The target is a DUF995 domain-containing protein from Lichenibacterium: MGGRWIEIGMAVVLVGAPLAARADDPPAPASTPALAGAAAWARVVGNTVTGTTPDGPYSELFAPDGTLTIVDNDGKADGRWALKGDKICTRVDDEEEECRAVEAQGADGAFVDEGGTRYPFTILPGNPKGL

The starting antibody Fv, numbered sequentially along each chain: VH: EVQLLESGGGLVQPGGSLRLSCAASGFTFDVIGHMWVRQAPGKGLEWVSGIFVGDIKIVYADSVKGRFTISRDNSKNTLYLQMNSLRAEDTAVYYCAYIGTDSKSWELEYIWGQGTMVTVSS VL: DIQMTQSPSTLSASVGDRVTITCRASQSISSYLAWYQQKPGKAPKLLIYKSSILQSGVPSRFSGSGSGTEFTLTISSLQPDDFATYYCQQLMLPFTFGQGTKVEIK

The predicted pose of the binder on its target:
């Protein structure tokens, strides 16, 4: 008599959901266009990005009024963002302005700093972290 | 010094159409959003529509979806509102407004035009 | 659209009074709320954003508080320049306003 209850439950849930019926369906593979600049940023505004730097994990919400809220190992901080050409510029807590390129494809993206270093992130719909 | 100049208001019959324009000049801040806000005589403010993120993210209030179209002409630095199928309840002063981040202080900026009156009446 | 409900609709007060205006959202908006002042024939003026951040140049007698669904604008000691109509606005798209609160001289 089966003791594999957990494994069966997870597999059944994944198979039973029609892709067209949910707003949170995963992005289409391989056919999803890679976006840059303002088009990539439009995927981020109003949503939350999560990623990791050498200093640890972070989450950041970019609100439509130009505010941002970031939480990381140093705690929670506020700032502002602006789109300057194809780059996203931010300033957190009176710190120095930073400008980065942005790329997005499906639910994935990256910030690219002036030195060319990529910082991958995942896009979470809305504000699930209460930022 | 930023200036917003609205035009195109006037008197129109129900079911008619009107196109509002908002010419912008003198930017000292980084614009995040270009918006229309209206105020019926003696009533409160109502957000109508906006274009955000480099003319890509367009949002409408439920009350105007399918009837109004917001657009921009980058070469003229001008915001438009095409209003079709106008109703009496669309009678209002229409403001254009820009929201952004001040380049020097990095604070929220919200710049308003003078408003243009639209009257929808038989 | 998120509904914003202000109370009271009209408030009578005297110079020096403490004035409190409440705004309630139909669903959580975290802290993404602004307060505006409007005088007759003029465009609105931003007072407070992100629920509690005072805009530069706004007198310190204005303060804001709240998060989630309930928010408050307070004027600690009403001045003659403060007789006006006040609006809240939630700042997750579409941006919706409360219906306004008119502060009148008693």

Every structure and outcome here is a computed prediction, not an experimental measurement.

Is heavy-chain Lys57Tyr + Thr101Gln + Glu107Trp + light-chain Lys50His favourable or unfavourable for binding?

Prediction: Strongly unfavourable, as modelled against the starting design. In CDR-L2, Lys50 forms a salt bridge with target Asp78 and a hydrogen bond with target Thr69. The shorter, mostly uncharged histidine makes neither, only resting against target Thr67 and Asp78. That loss is a plausible cause, though four simultaneous substitutions prevent assigning blame.

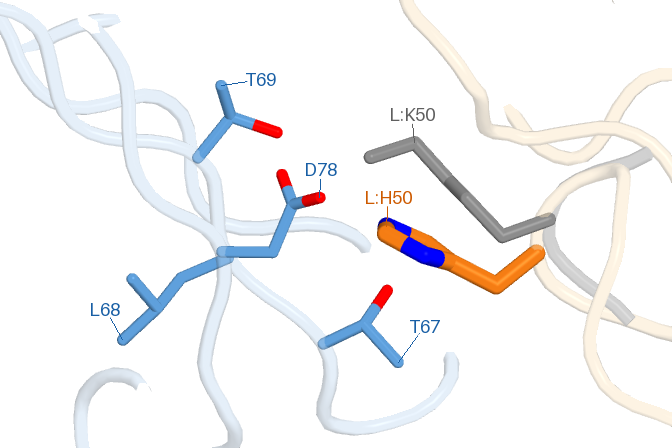
Light-chain Lys50His near target Thr67, Thr69 and Asp78, with the old side chain gray, the new one orange and target residues blue. Only one of the repeated predictions is pictured each time, with dashes for its possible hydrogen bonds; a bond that most other predictions lack is treated as absent in the text.

Would the heavy-chain Phe52Leu + Val53Ala + Ser105Thr + light-chain Leu91Ser mutant outcompete the starting design?

Prediction: Yes, it is expected to, and it becomes the best design so far. In CDR-H2, Leu52 settles against target Pro64, which phenylalanine only grazed, while Ala53 keeps target Ala42 but gives up Trp41 and Val45. The backbone of Thr105 in CDR-H3 hydrogen-bonds to target Arg91, and Ser91 in CDR-L3 puts a polar group beside target Asp65. All four carry forward, with no way to credit just one.

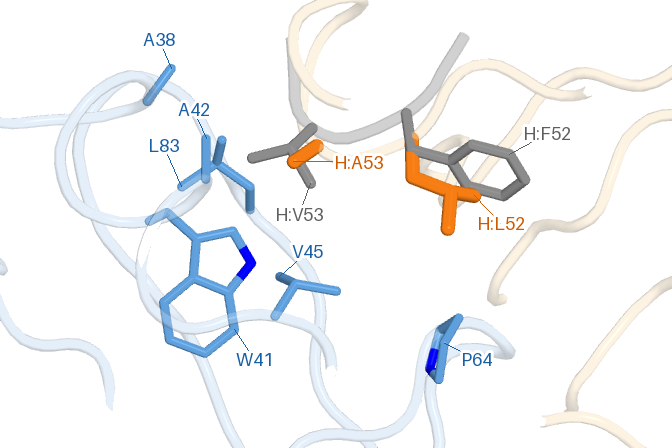
Heavy-chain Val53Ala + Phe52Leu near target Trp41, Ala42, Val45 and Pro64.

Should you prioritize heavy-chain Trp106Gln when choosing which binders to make?

Prediction: No, deprioritize it; predicted binding falls. This CDR-H3 tryptophan spreads across target Arg80, Trp81, Ala82 and Cys89 through Arg91, and hydrogen-bonds to target Glu97. Glutamine retains only a backbone hydrogen bond to target Arg80, suggesting that the patch needs the broad ring.

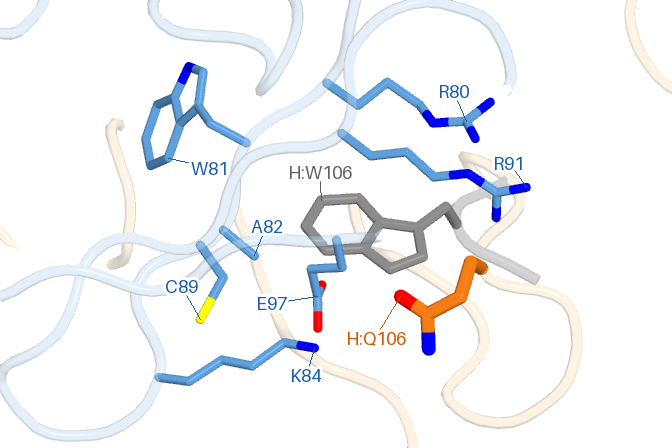
Heavy-chain Trp106Gln among target Arg80, Trp81, Arg91 and Glu97.

Which binds more tightly, the light-chain Ser91Tyr mutant or the best design so far?

Prediction: The best design so far, as modelled. Tyrosine adds a hydrogen bond to target Asp65, but heavy-chain Ile32 loses target Gly66 and Ala82, and heavy-chain Leu52 loses target Pro64. The bulky ring may unsettle its neighbours.

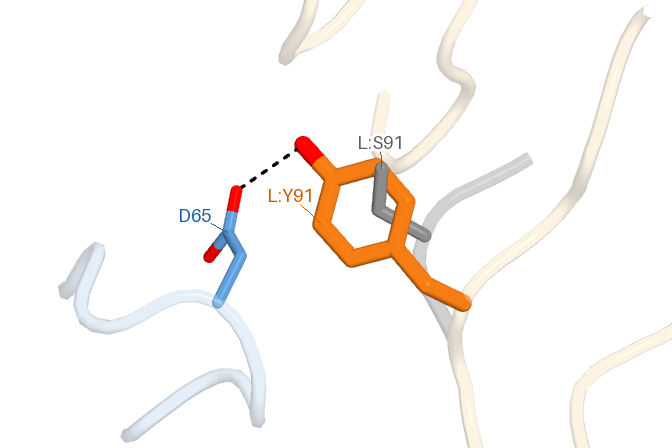
Light-chain Ser91Tyr beside target Asp65.

Is light-chain Leu93Met favourable or unfavourable for binding?

Prediction: Neither; the computed effect looks neutral. Both side chains lie against target Pro64 from CDR-L3. Although nearby contacts shift, a hydrophobic residue of similar size seems to serve equally well. Leucine stays.

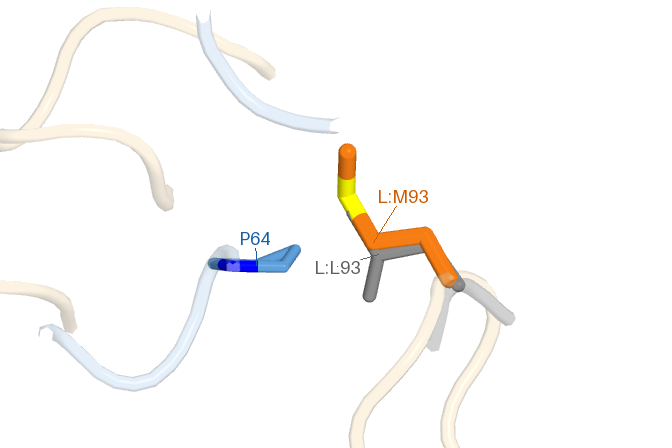
Light-chain Leu93Met beside target Pro64.

Would the light-chain Ser91Thr mutant outcompete the best design so far?

Prediction: Plausibly not; they are modelled as evenly matched. Threonine, also small and hydroxyl-bearing, preserves the contact with target Asp65, and its extra methyl apparently adds little. Serine stays.

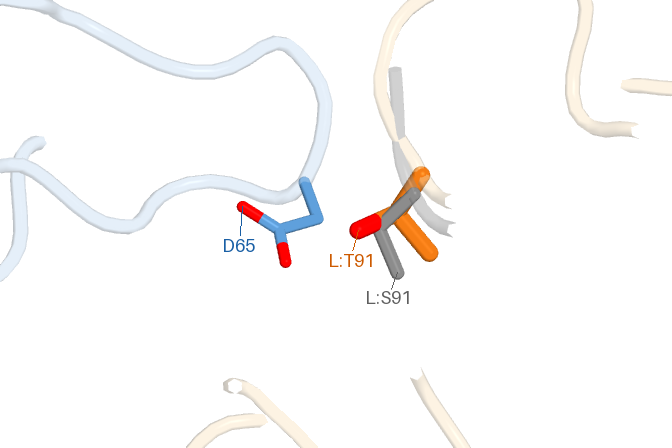
Light-chain Ser91Thr next to target Asp65.

Should you prioritize heavy-chain Thr101Met?

Prediction: No particular reason; predicted binding is about the same. In CDR-H3, threonine only brushes target Trp81, whereas methionine reaches target Gly66, Arg80 and Ala82. Losses elsewhere, including heavy-chain Ile99 against target Asp65, may offset that gain. Threonine is retained.

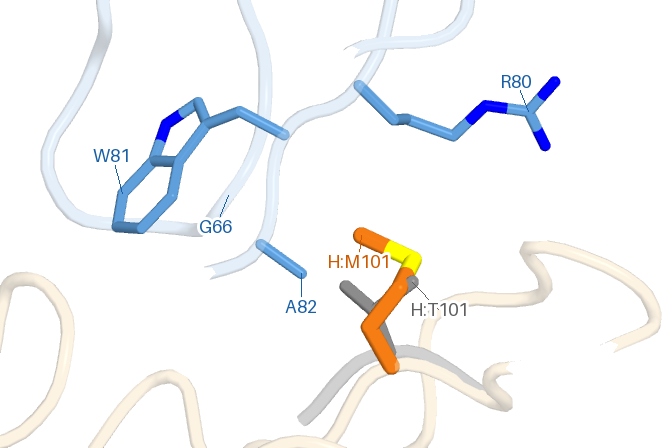
Heavy-chain Thr101Met near target Gly66, Arg80, Trp81 and Ala82.

Which binds more tightly, the heavy-chain Ile56Glu mutant or the best design so far?

Prediction: The mutant is expected to, and Glu56 carries forward. This CDR-H2 position still meets target Ala38 and Ala39 but releases Ala42, while heavy-chain Ala53 gains target Trp41. Glutamate forms no salt bridge, so the contacts do not fully explain the result; perhaps the loop sits better against the target helix.

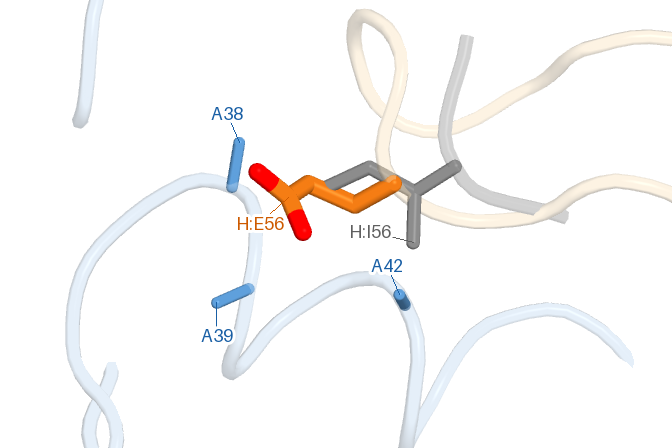
Heavy-chain Ile56Glu beside target Ala38, Ala39 and Ala42.

Is heavy-chain Thr101Leu favourable or unfavourable for binding?

Prediction: Neither; it is modelled as neutral and is not kept. Leucine reaches target Arg80, but hydrogen bonds from heavy-chain Thr105 to target Arg91 and heavy-chain Trp106 to target Glu97 disappear. Like methionine, it seems to trade one contact for another.

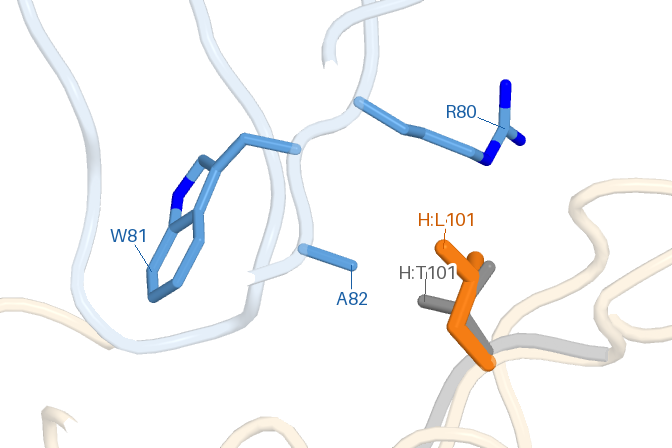
Heavy-chain Thr101Leu near target Arg80, Trp81 and Ala82.

Would the heavy-chain Ile32Gly + Ala53Ile + Gly54Val + Gly100Trp mutant outcompete the best design so far?

Prediction: No, it is expected to lose. In CDR-H1, Ile32 spans target Asp65, Gly66, Trp81 and Ala82, all of which glycine abandons. Ile53 covers more of the target helix, but Val54 and Trp100 find no lasting contact. Removing Ile32 is a likely contributor, though it is not tested alone.

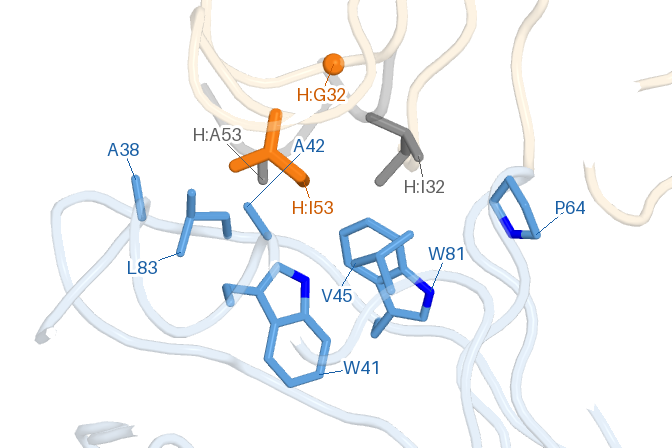
Heavy-chain Ala53Ile + Ile32Gly near target Trp41, Ala42, Val45 and Trp81.

Should you prioritize light-chain Leu93Val?

Prediction: No, deprioritize it; computed binding falls. Valine loses target Pro64, as does heavy-chain Leu52. Since leucine and methionine both reach that proline, valine is probably too short.

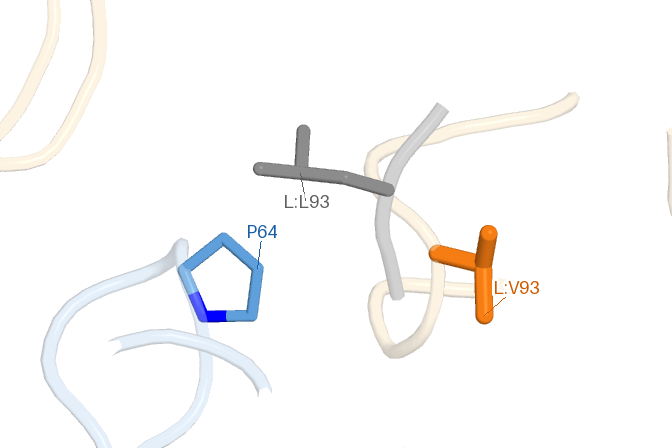
Light-chain Leu93Val near target Pro64.

Which binds more tightly, the heavy-chain Ile32Gly + Glu107Met + light-chain Tyr49Gln + Leu93Phe mutant or the best design so far?

Prediction: The best design so far, by a wide predicted margin. Glycine again erases the Ile32 contacts. Framework Tyr49 leaned on target Thr67, which glutamine hardly reaches, while Phe93 only skims target Pro64 and Met107 only skims target Arg80. Several losses of packing probably add up.

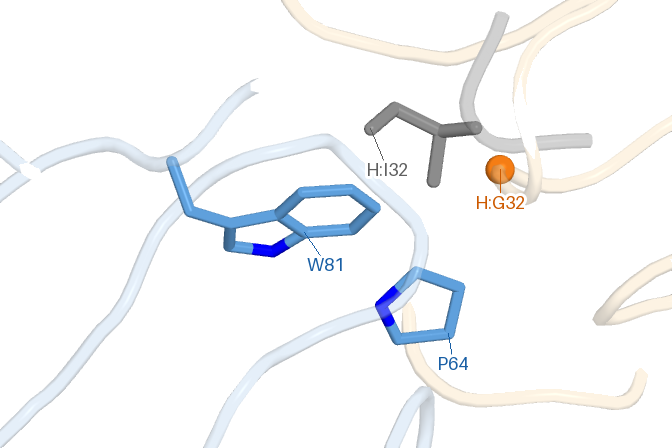
Heavy-chain Ile32Gly near target Pro64 and Trp81, with the old binder laid onto the new pose.

Is heavy-chain Gly54Phe favourable or unfavourable for binding?

Prediction: Neither; the modelled effect is about neutral. Glycine in CDR-H2 scarcely meets target Leu83, whereas phenylalanine rests on both Leu83 and Ala38. The contacts do not explain why this brings no benefit. Glycine stays.

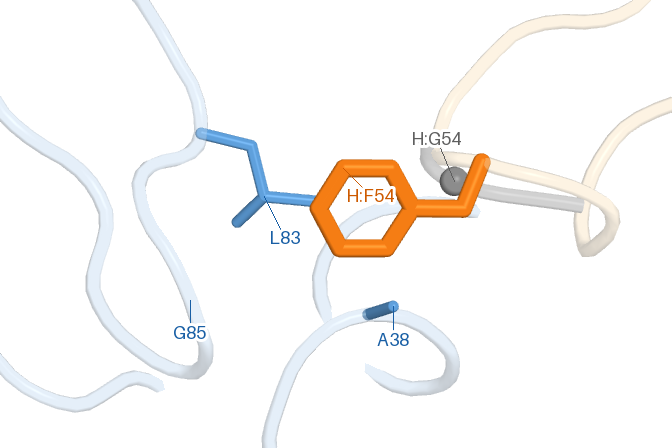
Heavy-chain Gly54Phe near target Ala38 and Leu83.

Would the heavy-chain Ala53Tyr mutant outcompete the best design so far?

Prediction: No, it is expected to lose. Tyrosine leaves target Trp41 and gains Val45, Pro64 and Trp81. Meanwhile heavy-chain Leu52 loses target Pro64, and heavy-chain Ile32 loses target Gly66 and Ala82. Light-chain Ser91Tyr shows the same losses, which suggests crowding in both cases.

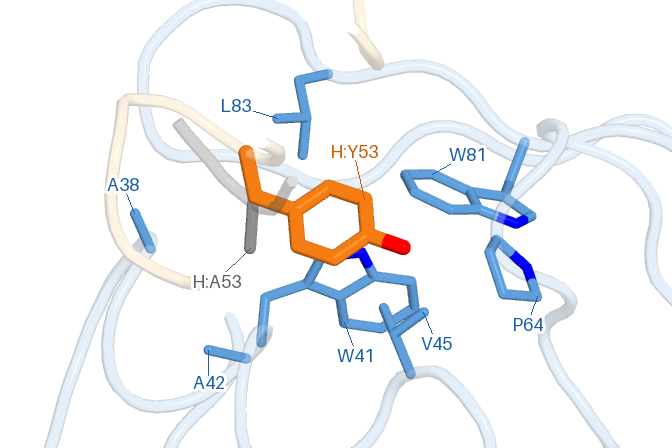
Heavy-chain Ala53Tyr among target Trp41, Val45, Pro64 and Trp81.

Should you prioritize heavy-chain Ile32Gly + Glu56Gln + Lys57Ser + light-chain Tyr32Arg?

Prediction: No, deprioritize it; predicted binding falls sharply. The heavy-chain Ile32 contacts vanish, Gln56 leaves target Ala38, and Ser57 lacks lysine's hydrogen bonds to the backbone of target Ala42 and Val45. In CDR-L1, arginine still hydrogen-bonds to target Thr69 and adds a bond to the target Leu131 backbone, but loses tyrosine's packing against target Leu61 and Leu131. Any of these changes could contribute.

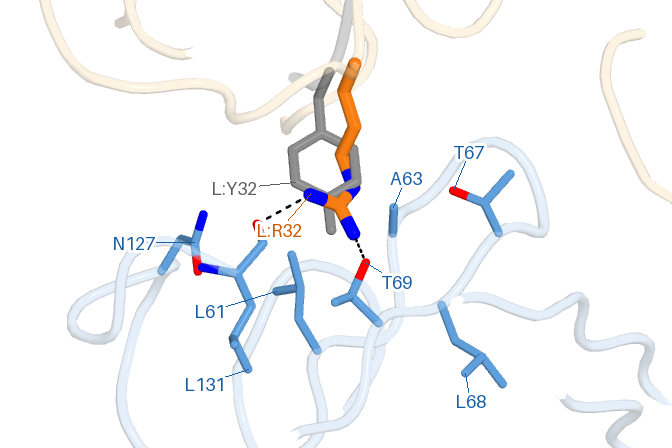
Light-chain Tyr32Arg near target Leu61, Ala63, Thr69 and Leu131.

The best design overall carries heavy-chain Phe52Leu + Val53Ala + Ile56Glu + Ser105Thr + light-chain Leu91Ser. Its interface is confidently modelled, and it is predicted to bind better than the starting design: VH: EVQLLESGGGLVQPGGSLRLSCAASGFTFDVIGHMWVRQAPGKGLEWVSGILAGDEKIVYADSVKGRFTISRDNSKNTLYLQMNSLRAEDTAVYYCAYIGTDSKTWELEYIWGQGTMVTVSS VL: DIQMTQSPSTLSASVGDRVTITCRASQSISSYLAWYQQKPGKAPKLLIYKSSILQSGVPSRFSGSGSGTEFTLTISSLQPDDFATYYCQQSMLPFTFGQGTKVEIK

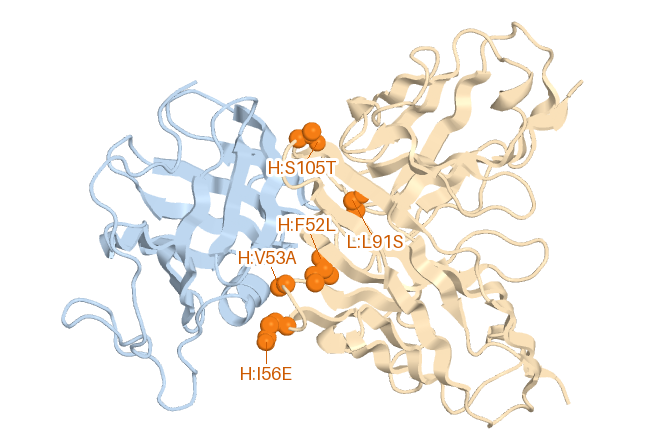
The final complex, with the target pale blue, the binder pale orange and side chains that differ from the start as orange spheres.

For this target, the predictions favour a broad aromatic ring at heavy-chain 106, lying across the target strands around Trp81 and Arg91, and a leucine or methionine at light-chain 93 to reach target Pro64. Combined mutants suggest, less directly, keeping hydrophobic heavy-chain Ile32, aromatic light-chain Tyr32 and Tyr49, and two lysines: light-chain Lys50 for target Asp78, and heavy-chain Lys57 for the target backbone at Ala42 and Val45.

Around these anchors, the predictions favour glutamate over isoleucine at heavy-chain 56, a small residue at heavy-chain 53 beside Leu52, and serine or threonine at light-chain 91. Extra hydrophobic bulk at heavy-chain 54 or 101 brings no predicted gain. They argue against shortening the anchors, and against tyrosine at heavy-chain 53 or light-chain 91, where new contacts appear to come at the neighbours' expense.